Biochemist: The target is ADP-ribosylation factor-related protein 1 from Spirurina: MYALGQGLWHHLTRKCDFFIVIVGLDNAGKTTFLEQTKMKFTRGYQMLNPLKITSTVGLNIGKIEIGSVRLNFWDLGGQEELHPLWHKYFEDCHALIFVVDACDVSRFSEVASAFKRIMNNEAVQRMPILVVCNKSDVDECASAECIRALTADERHRGDLALVPVSALQGLNIERCIRWLFTALTRNRNSYRSSKLQTPLNMCNCLSATRFI

The starting binder is a nanobody, numbered sequentially along its chain: EVQLVESGGGLVQPGGSLRLSCAASGFTSSRYAAAWFRQAPGKEREGVSGIRTIFGITYYADSVKGRFTISSDNAKNTVYLQMNSLRPEDTAVYYCARAKGPPMLWDDEDEYDYWGKGTLVTVSS

The two are predicted to dock like this:
Amino acid sequence: MYALGQGLWHHLTRKCDFFIVIVGLDNAGKTTFLEQTKMKFTRGYQMLNPLKITSTVGLNIGKIEIGSVRLNFWDLGGQEELHPLWHKYFEDCHALIFVVDACDVSRFSEVASAFKRIMNNEAVQRMPILVVCNKSDVDECASAECIRALTADERHRGDLALVPVSALQGLNIERCIRWLFTALTRNRNSYRSSKLQTPLNMCNCLSATRFI
Amino acid sequence: EVQLVESGGGLVQPGGSLRLSCAASGFTSSRYAAAWFRQAPGKEREGVSGIRTIFGITYYADSVKGRFTISSDNAKNTVYLQMNSLRPEDTAVYYCARAKGPPMLWDDEDEYDYWGKGTLVTVSS
Repeated sequence: MYALGQGLWHHLTRKCDFFIVIVGLDNAGKTTFLEQTKMKFTRGYQMLNPLKITSTVGLNIGKIEIGSVRLNFWDLGGQEELHPLWHKYFEDCHALIFVVDACDVSRFSEVASAFKRIMNNEAVQRMPILVVCNKSDVDECASAECIRALTADERHRGDLALVPVSALQGLNIERCIRWLFTALTRNRNSYRSSKLQTPLNMCNCLSATRFI
Repeated sequence: EVQLVESGGGLVQPGGSLRLSCAASGFTSSRYAAAWFRQAPGKEREGVSGIRTIFGITYYADSVKGRFTISSDNAKNTVYLQMNSLRPEDTAVYYCARAKGPPMLWDDEDEYDYWGKGTLVTVSS
């Protein structure tokens, strides 16, 4: 009883780490999106000036905590020369955020090509994917349904959602994180139920479900 | 064939130090998550320390924080556990483990798919 009780208590109080990669073309708003996420979910965080943010070179890292769950974001560089580096990180991630500038229709063929390229990775095929349709505060931007056509791929077996977002204004950031959290916790429960005799419901991940 | 081989165990006095090594072979990627577990006589196996080599993220059990340091040499596909200020309660068989996918709970045995055979560490006068 004593040894079992300690093991159960430890299991119930552990923090769960989820790792999320953020990809998309340069200037799509990935860094601004991550800054808004940190601003909304990290007490006292001072966001970088969005108007002074330049293209990301290399890897940018963010972390937020929601109860017993940590979301670790990896903002990968969006310049074309950096796209081959994206695949190196996918196998250590649980979900993917694909950021699209919904107003830059001239780059949509490039967006479609980038999305098809990440689908070549089998880990990405199984992940939840959140398509962030950024700059959607402007009425002249492409609709979410138009962008869905760019991000359709029959190889994908995980959940997918498209969310209209204004990273600059911070609109719908919480909706993005709420969907992502739900998809991650549902997938973990399904995976661990197939492997474990003990229900995952006793994990610290479930203590954070109040966020939903 | 995937194989994990631990080394560096032995007999040491309290307050002493040891460095454990876990050499991996048969893996196709130098990017991985690995952990050290230990099992003392008559006790359950427990997580000691973990690492994600891509980002250098490390984890420690409360009982070893400040005394143990995990590190990796990705060129050699080897993970290390530096154990300082050893205590009699650190006496255990130490196991190296590696995960196929990214662990969400670093100290949960079920997150890890490959295991070494273990190396004995004895801390005794």

Structural biologist: All the structures and binding effects here are computed predictions, not measurements.

Biochemist: Is the binder variant with alanine in place of Asp107 a gain, a loss or neutral for binding?

Structural biologist: A predicted loss. In CDR3, Asp107 hydrogen-bonds to the target's His10 and forms a salt bridge with its Arg14. Alanine can do neither, which probably explains the drop, although the variant has no reliable modelled pose. The starting design remains the parent.

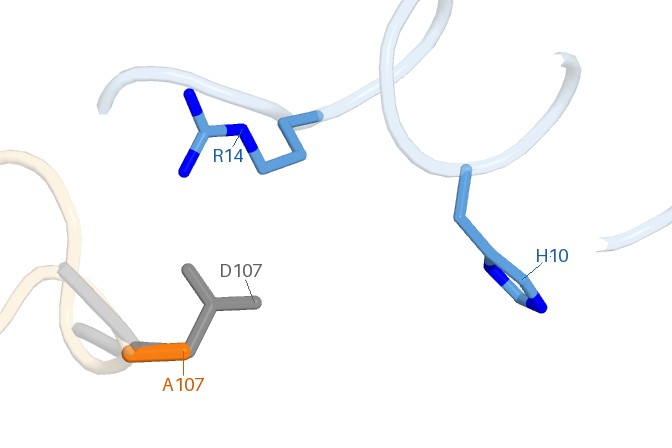
Alanine (orange) in place of the binder's Asp107 (gray), with target residues His10 and Arg14 in blue. Here and below, any dashes link polar atoms that lie close in one sampled model; the text counts only contacts that most of the models share.

Biochemist: Does histidine in place of Pro102 make the nanobody a weaker binder?

Structural biologist: Yes, it is predicted to be far weaker. This CDR3 proline rests against the target loop of Asp92, Cys93 and His94, with a backbone hydrogen bond to His94. Histidine's placement is uncertain, but it may be too bulky, and it gives up proline's restraint on the backbone.

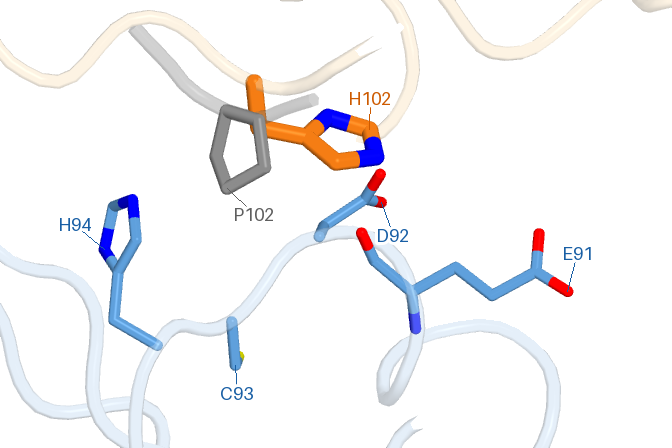
Histidine in place of Pro102, beside target residues Glu91 to His94.

Biochemist: Is lysine in place of Asp110 expected to increase affinity?

Structural biologist: No, essentially no change is expected. Asp110, in CDR3, only grazes the target's Lys195 and Leu196, and lysine similarly brushes its Tyr191 and Leu196. So peripheral a position apparently tolerates either charge. The parent keeps aspartate.

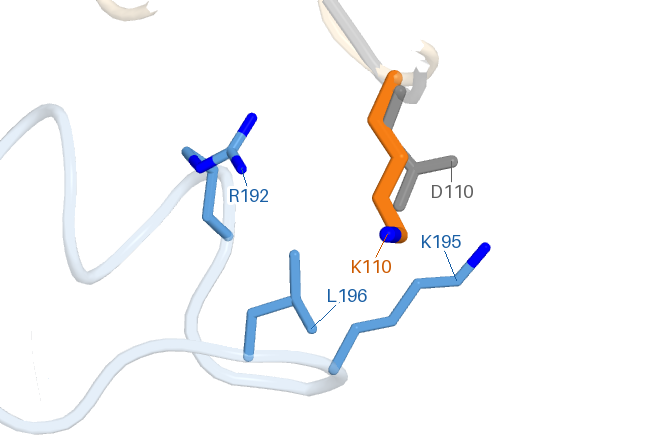
Lysine in place of Asp110, with target residues Arg192, Lys195 and Leu196.

Biochemist: I'm deciding whether to order the variant with glutamate in place of Met104. Does it bind better or worse than the parent?

Structural biologist: Worse; predicted binding drops sharply. Met104, in CDR3, lies against the target's Phe18, His94 and Arg188, and shares a backbone-to-backbone hydrogen bond with Asp17 in a target strand. The variant can't be placed reliably, but burying a carboxylate where a nonpolar chain sits is probably costly.

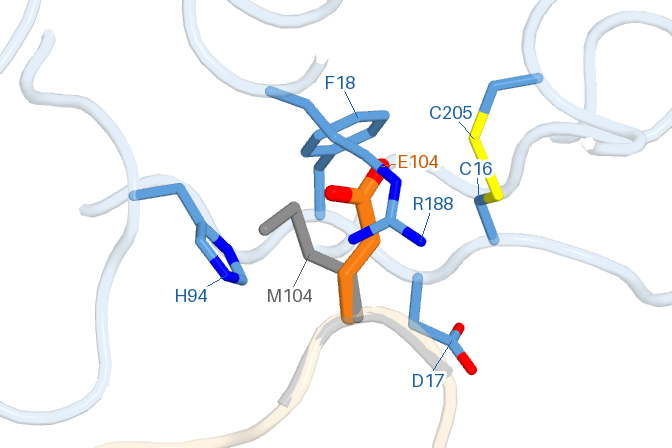
Glutamate in place of Met104, overlaid on the parent's pose, with target residues including Asp17, Phe18, His94 and Arg188.

Biochemist: How would you label proline in place of Phe55: gain, loss or neutral?

Structural biologist: A large predicted loss. This CDR2 ring nestles against a hydrophobic patch formed by the target's Leu59, Trp74 and Tyr89. No dependable pose emerges for proline, which likely covers much less of the patch and may distort the loop.

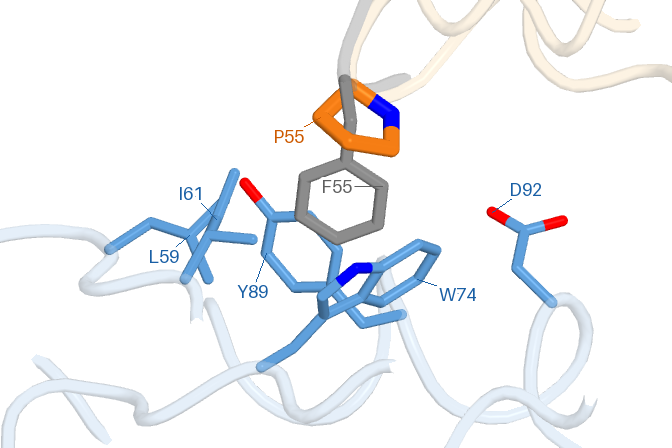
Proline in place of Phe55, with target residues including Leu59, Trp74 and Tyr89.

Biochemist: Does glycine in place of Pro103 weaken binding?

Structural biologist: Yes, the prediction is weaker binding. Pro103 only skims the target's Asp17 and His94, and the variant's pose is unresolved, so contacts don't explain this. Perhaps proline holds CDR3 in shape for its neighbours Pro102 and Met104, whereas glycine loosens it.

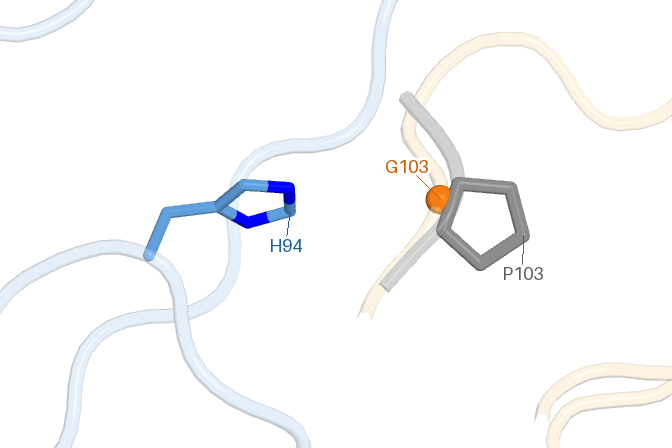
Glycine in place of Pro103, with the target's His94.

Biochemist: Should I expect higher affinity with histidine in place of Arg31?

Structural biologist: No, expect about the same. Arg31, in CDR1, touches the target's Lys88, bringing like charges together. Histidine keeps the contact and is mostly uncharged, so relieving that repulsion seems to be worth little. Arginine stays.

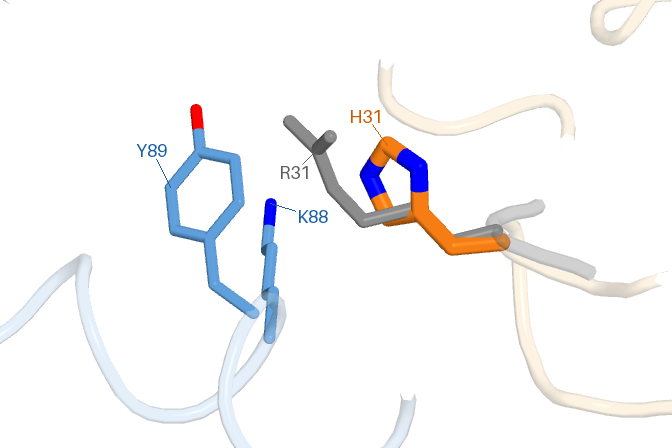
Histidine in place of Arg31, with target residues Lys88 and Tyr89.

Biochemist: Suppose I order leucine in place of Pro102. Is that better or worse than the parent?

Structural biologist: Much worse in modelled binding, and without a trustworthy pose. Both histidine and nonpolar leucine fall short against the target loop from Asp92 to His94. That suggests the site depends on proline's compact shape and constrained backbone more than on hydrophobicity.

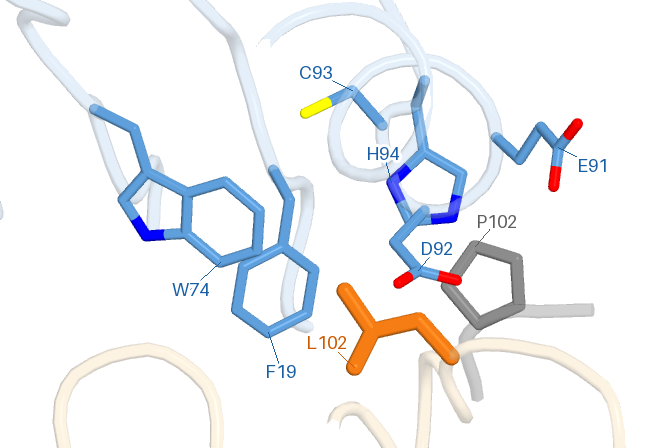
Leucine in place of Pro102, with target residues Phe19, Trp74 and Glu91 to His94.

Biochemist: Gain, loss or neutral for tyrosine in place of Phe55?

Structural biologist: A predicted loss, though smaller than with proline. Tyrosine retains the ring that meets the target's Leu59, Trp74 and Tyr89, but adds a hydroxyl. Its contacts are uncertain; the hydroxyl may crowd the patch or be buried without a partner.

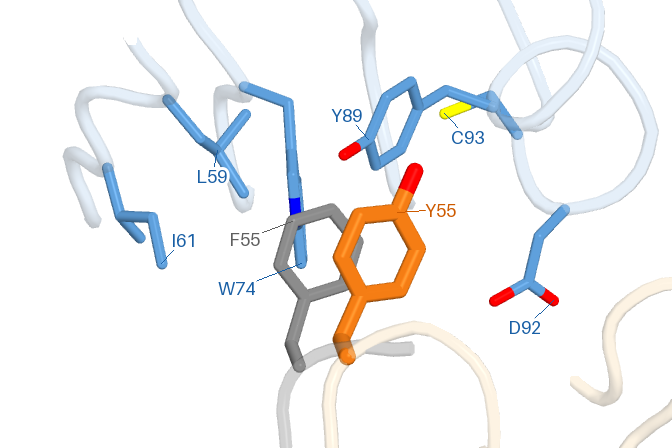
Tyrosine in place of Phe55, with target residues including Leu59, Trp74 and Tyr89.

Biochemist: Does leucine in place of Arg52 make a weaker binder?

Structural biologist: Yes, far weaker by prediction. Arg52, in CDR2, lies against the target's Phe19 and forms a salt bridge with its Asp92. Leucine might preserve some nonpolar contact, though its position is unclear. It cannot pair with the acid, which is the likely cost.

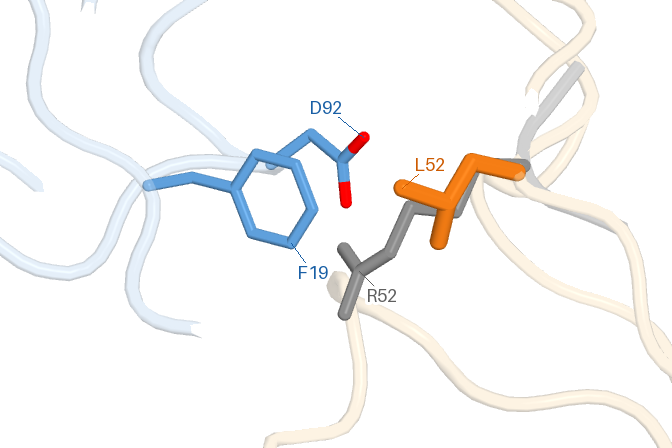
Leucine in place of Arg52, overlaid on the parent's pose, with target residues Phe19 and Asp92.

Biochemist: Is lysine in place of Glu111 expected to raise affinity?

Structural biologist: No, a large decrease is expected. Glu111, in CDR3, makes salt bridges to the target's Arg188 and Arg192. The variant has no settled pose, but the mutation presumably turns attraction into repulsion. Unlike neighbouring Asp110, this acid has direct charged partners. The parent is still the starting design.

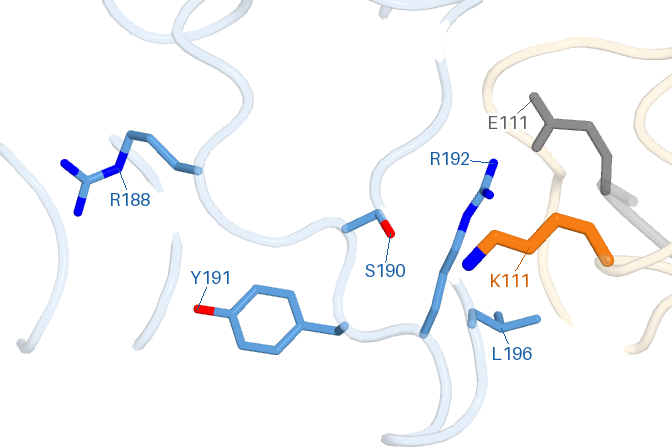
Lysine in place of Glu111, with target residues including Arg188 and Arg192.

Biochemist: I'm considering ordering methionine in place of Ala34. Better or worse than the parent?

Structural biologist: Better; predicted binding improves, and this variant becomes the parent. Neither residue at this CDR1 position touches the target consistently, so contacts don't account for the gain. Methionine might fill space within the nanobody and support its loops, but that is conjecture.

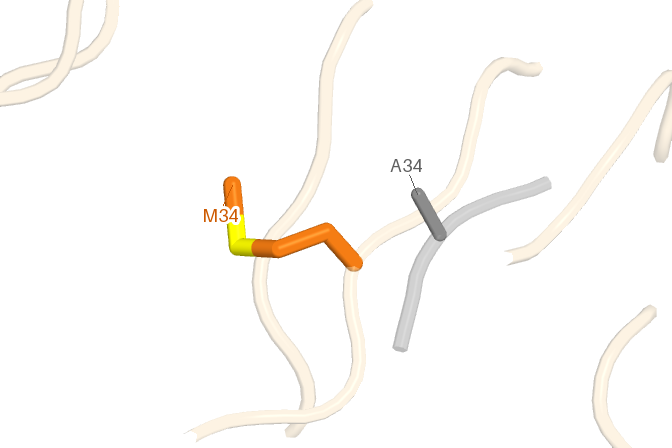
Methionine in place of Ala34, with no target residue near enough to be drawn.

Biochemist: On that parent, is serine in place of Ile54 a gain, a loss or neutral?

Structural biologist: A large predicted gain, carried forward along with Met34. In the parent, this CDR2 isoleucine leans on Lys88 and Tyr89 of a target helix; serine keeps only the Tyr89 contact. Losing a contact doesn't itself explain a gain, but a small polar side chain may let the loop settle more comfortably against the helix.

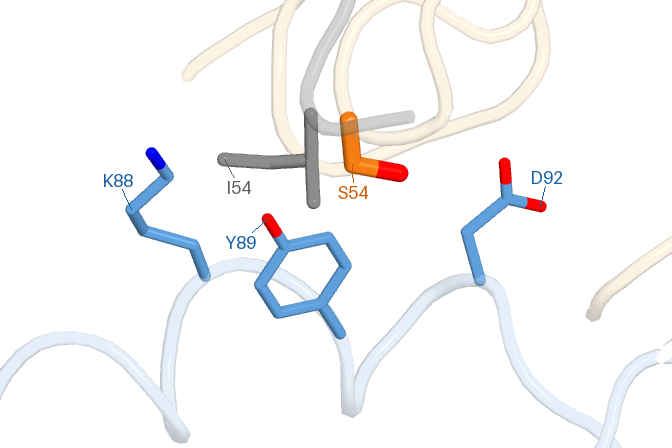
Serine in place of Ile54, with target residues Lys88, Tyr89 and Asp92.

Biochemist: Does glycine in place of Ser54 weaken the binder?

Structural biologist: Yes, computed binding is far weaker, so serine stays. Glycine has no side chain to offer the target's Tyr89 and makes the backbone more flexible. With no reliable pose, I can't separate those effects, but smallness alone apparently isn't serine's advantage.

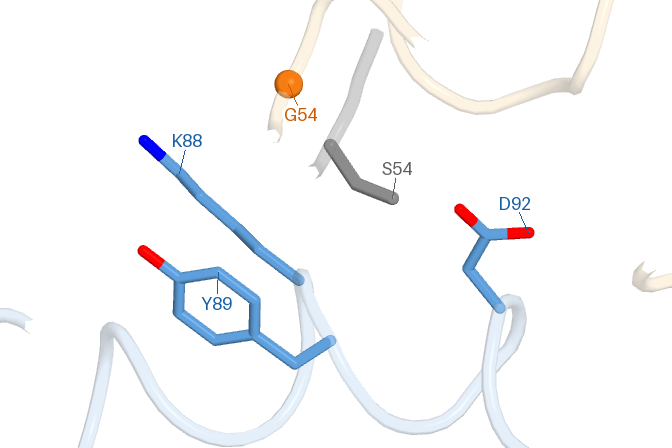
Glycine in place of Ser54, with target residues Lys88, Tyr89 and Asp92.

Biochemist: Would you expect aspartate in place of Met104 to increase affinity?

Structural biologist: No, I'd expect a large decrease. In this parent, Met104 sits against the target's Cys16, Phe18 and Arg188 and keeps its backbone bond to Asp17. Aspartate's contacts can't be assigned, but the result echoes glutamate: an acid seems a poor substitute for methionine's packing, even with an arginine nearby.

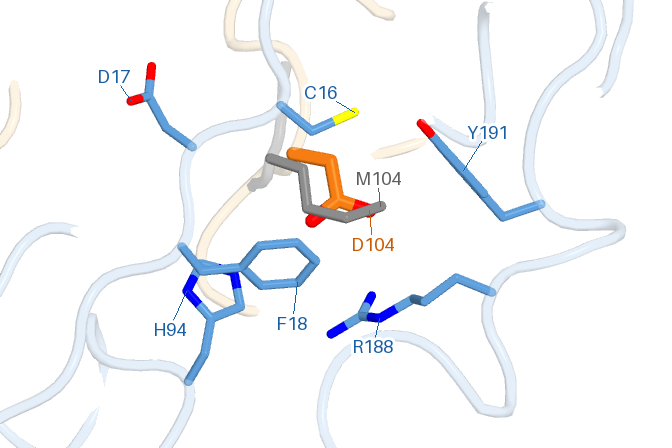
Aspartate in place of Met104, overlaid on the parent's pose, with target residues including Cys16, Asp17, Phe18 and Arg188.

Biochemist: Which design comes out best overall?

Structural biologist: The one with methionine in place of Ala34 and serine in place of Ile54: EVQLVESGGGLVQPGGSLRLSCAASGFTSSRYAMAWFRQAPGKEREGVSGIRTSFGITYYADSVKGRFTISSDNAKNTVYLQMNSLRPEDTAVYYCARAKGPPMLWDDEDEYDYWGKGTLVTVSS

It is predicted to bind far better than the starting design, with moderate confidence in the modelled interface.

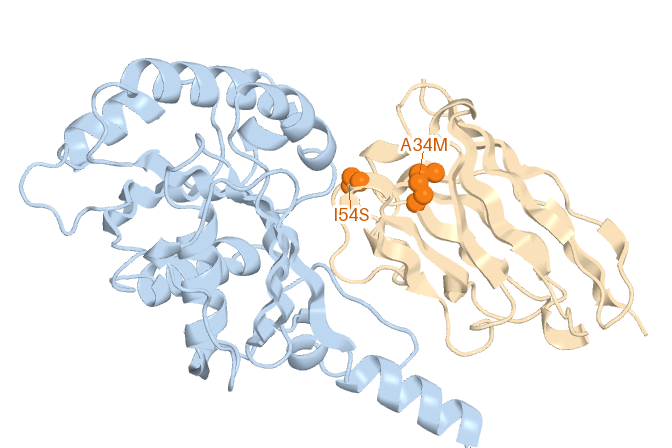
The whole final complex, with the target pale blue, the binder pale orange, and the binder's Met34 and Ser54 side chains as orange spheres.

Biochemist: So what does this target want from a binder?

Structural biologist: In CDR2, the predictions favor phenylalanine at 55, which in the final model meets the target's Phe19, Val21, Trp74, Tyr89 and Asp92. They also favor arginine at 52 to pair with that Asp92, and serine at 54 against Tyr89.

In CDR3, they favor proline at 102 against the target's His94 loop, another proline at 103, and methionine at 104 along the target strand from Cys16 to Phe18. Acids suit the target's arginines: the binder's Asp107 pairs with Arg14, and its untested Asp108 with Arg192. Glu111 is worth keeping too, although its salt bridges appear in the starting model and not among the final contacts.

In CDR1, methionine is favored at 34 despite making no steady contact. Positions 31 and 110 each tolerate the one mutation tried on the starting design, though Arg31 pairs with the target's Glu91 in the final model and may matter more there.

The predictions argue against acids at 104, lysine at 111, removing the charge at 52 or 107, bulkier residues at 102, proline or tyrosine at 55, and glycine at 54 or 103.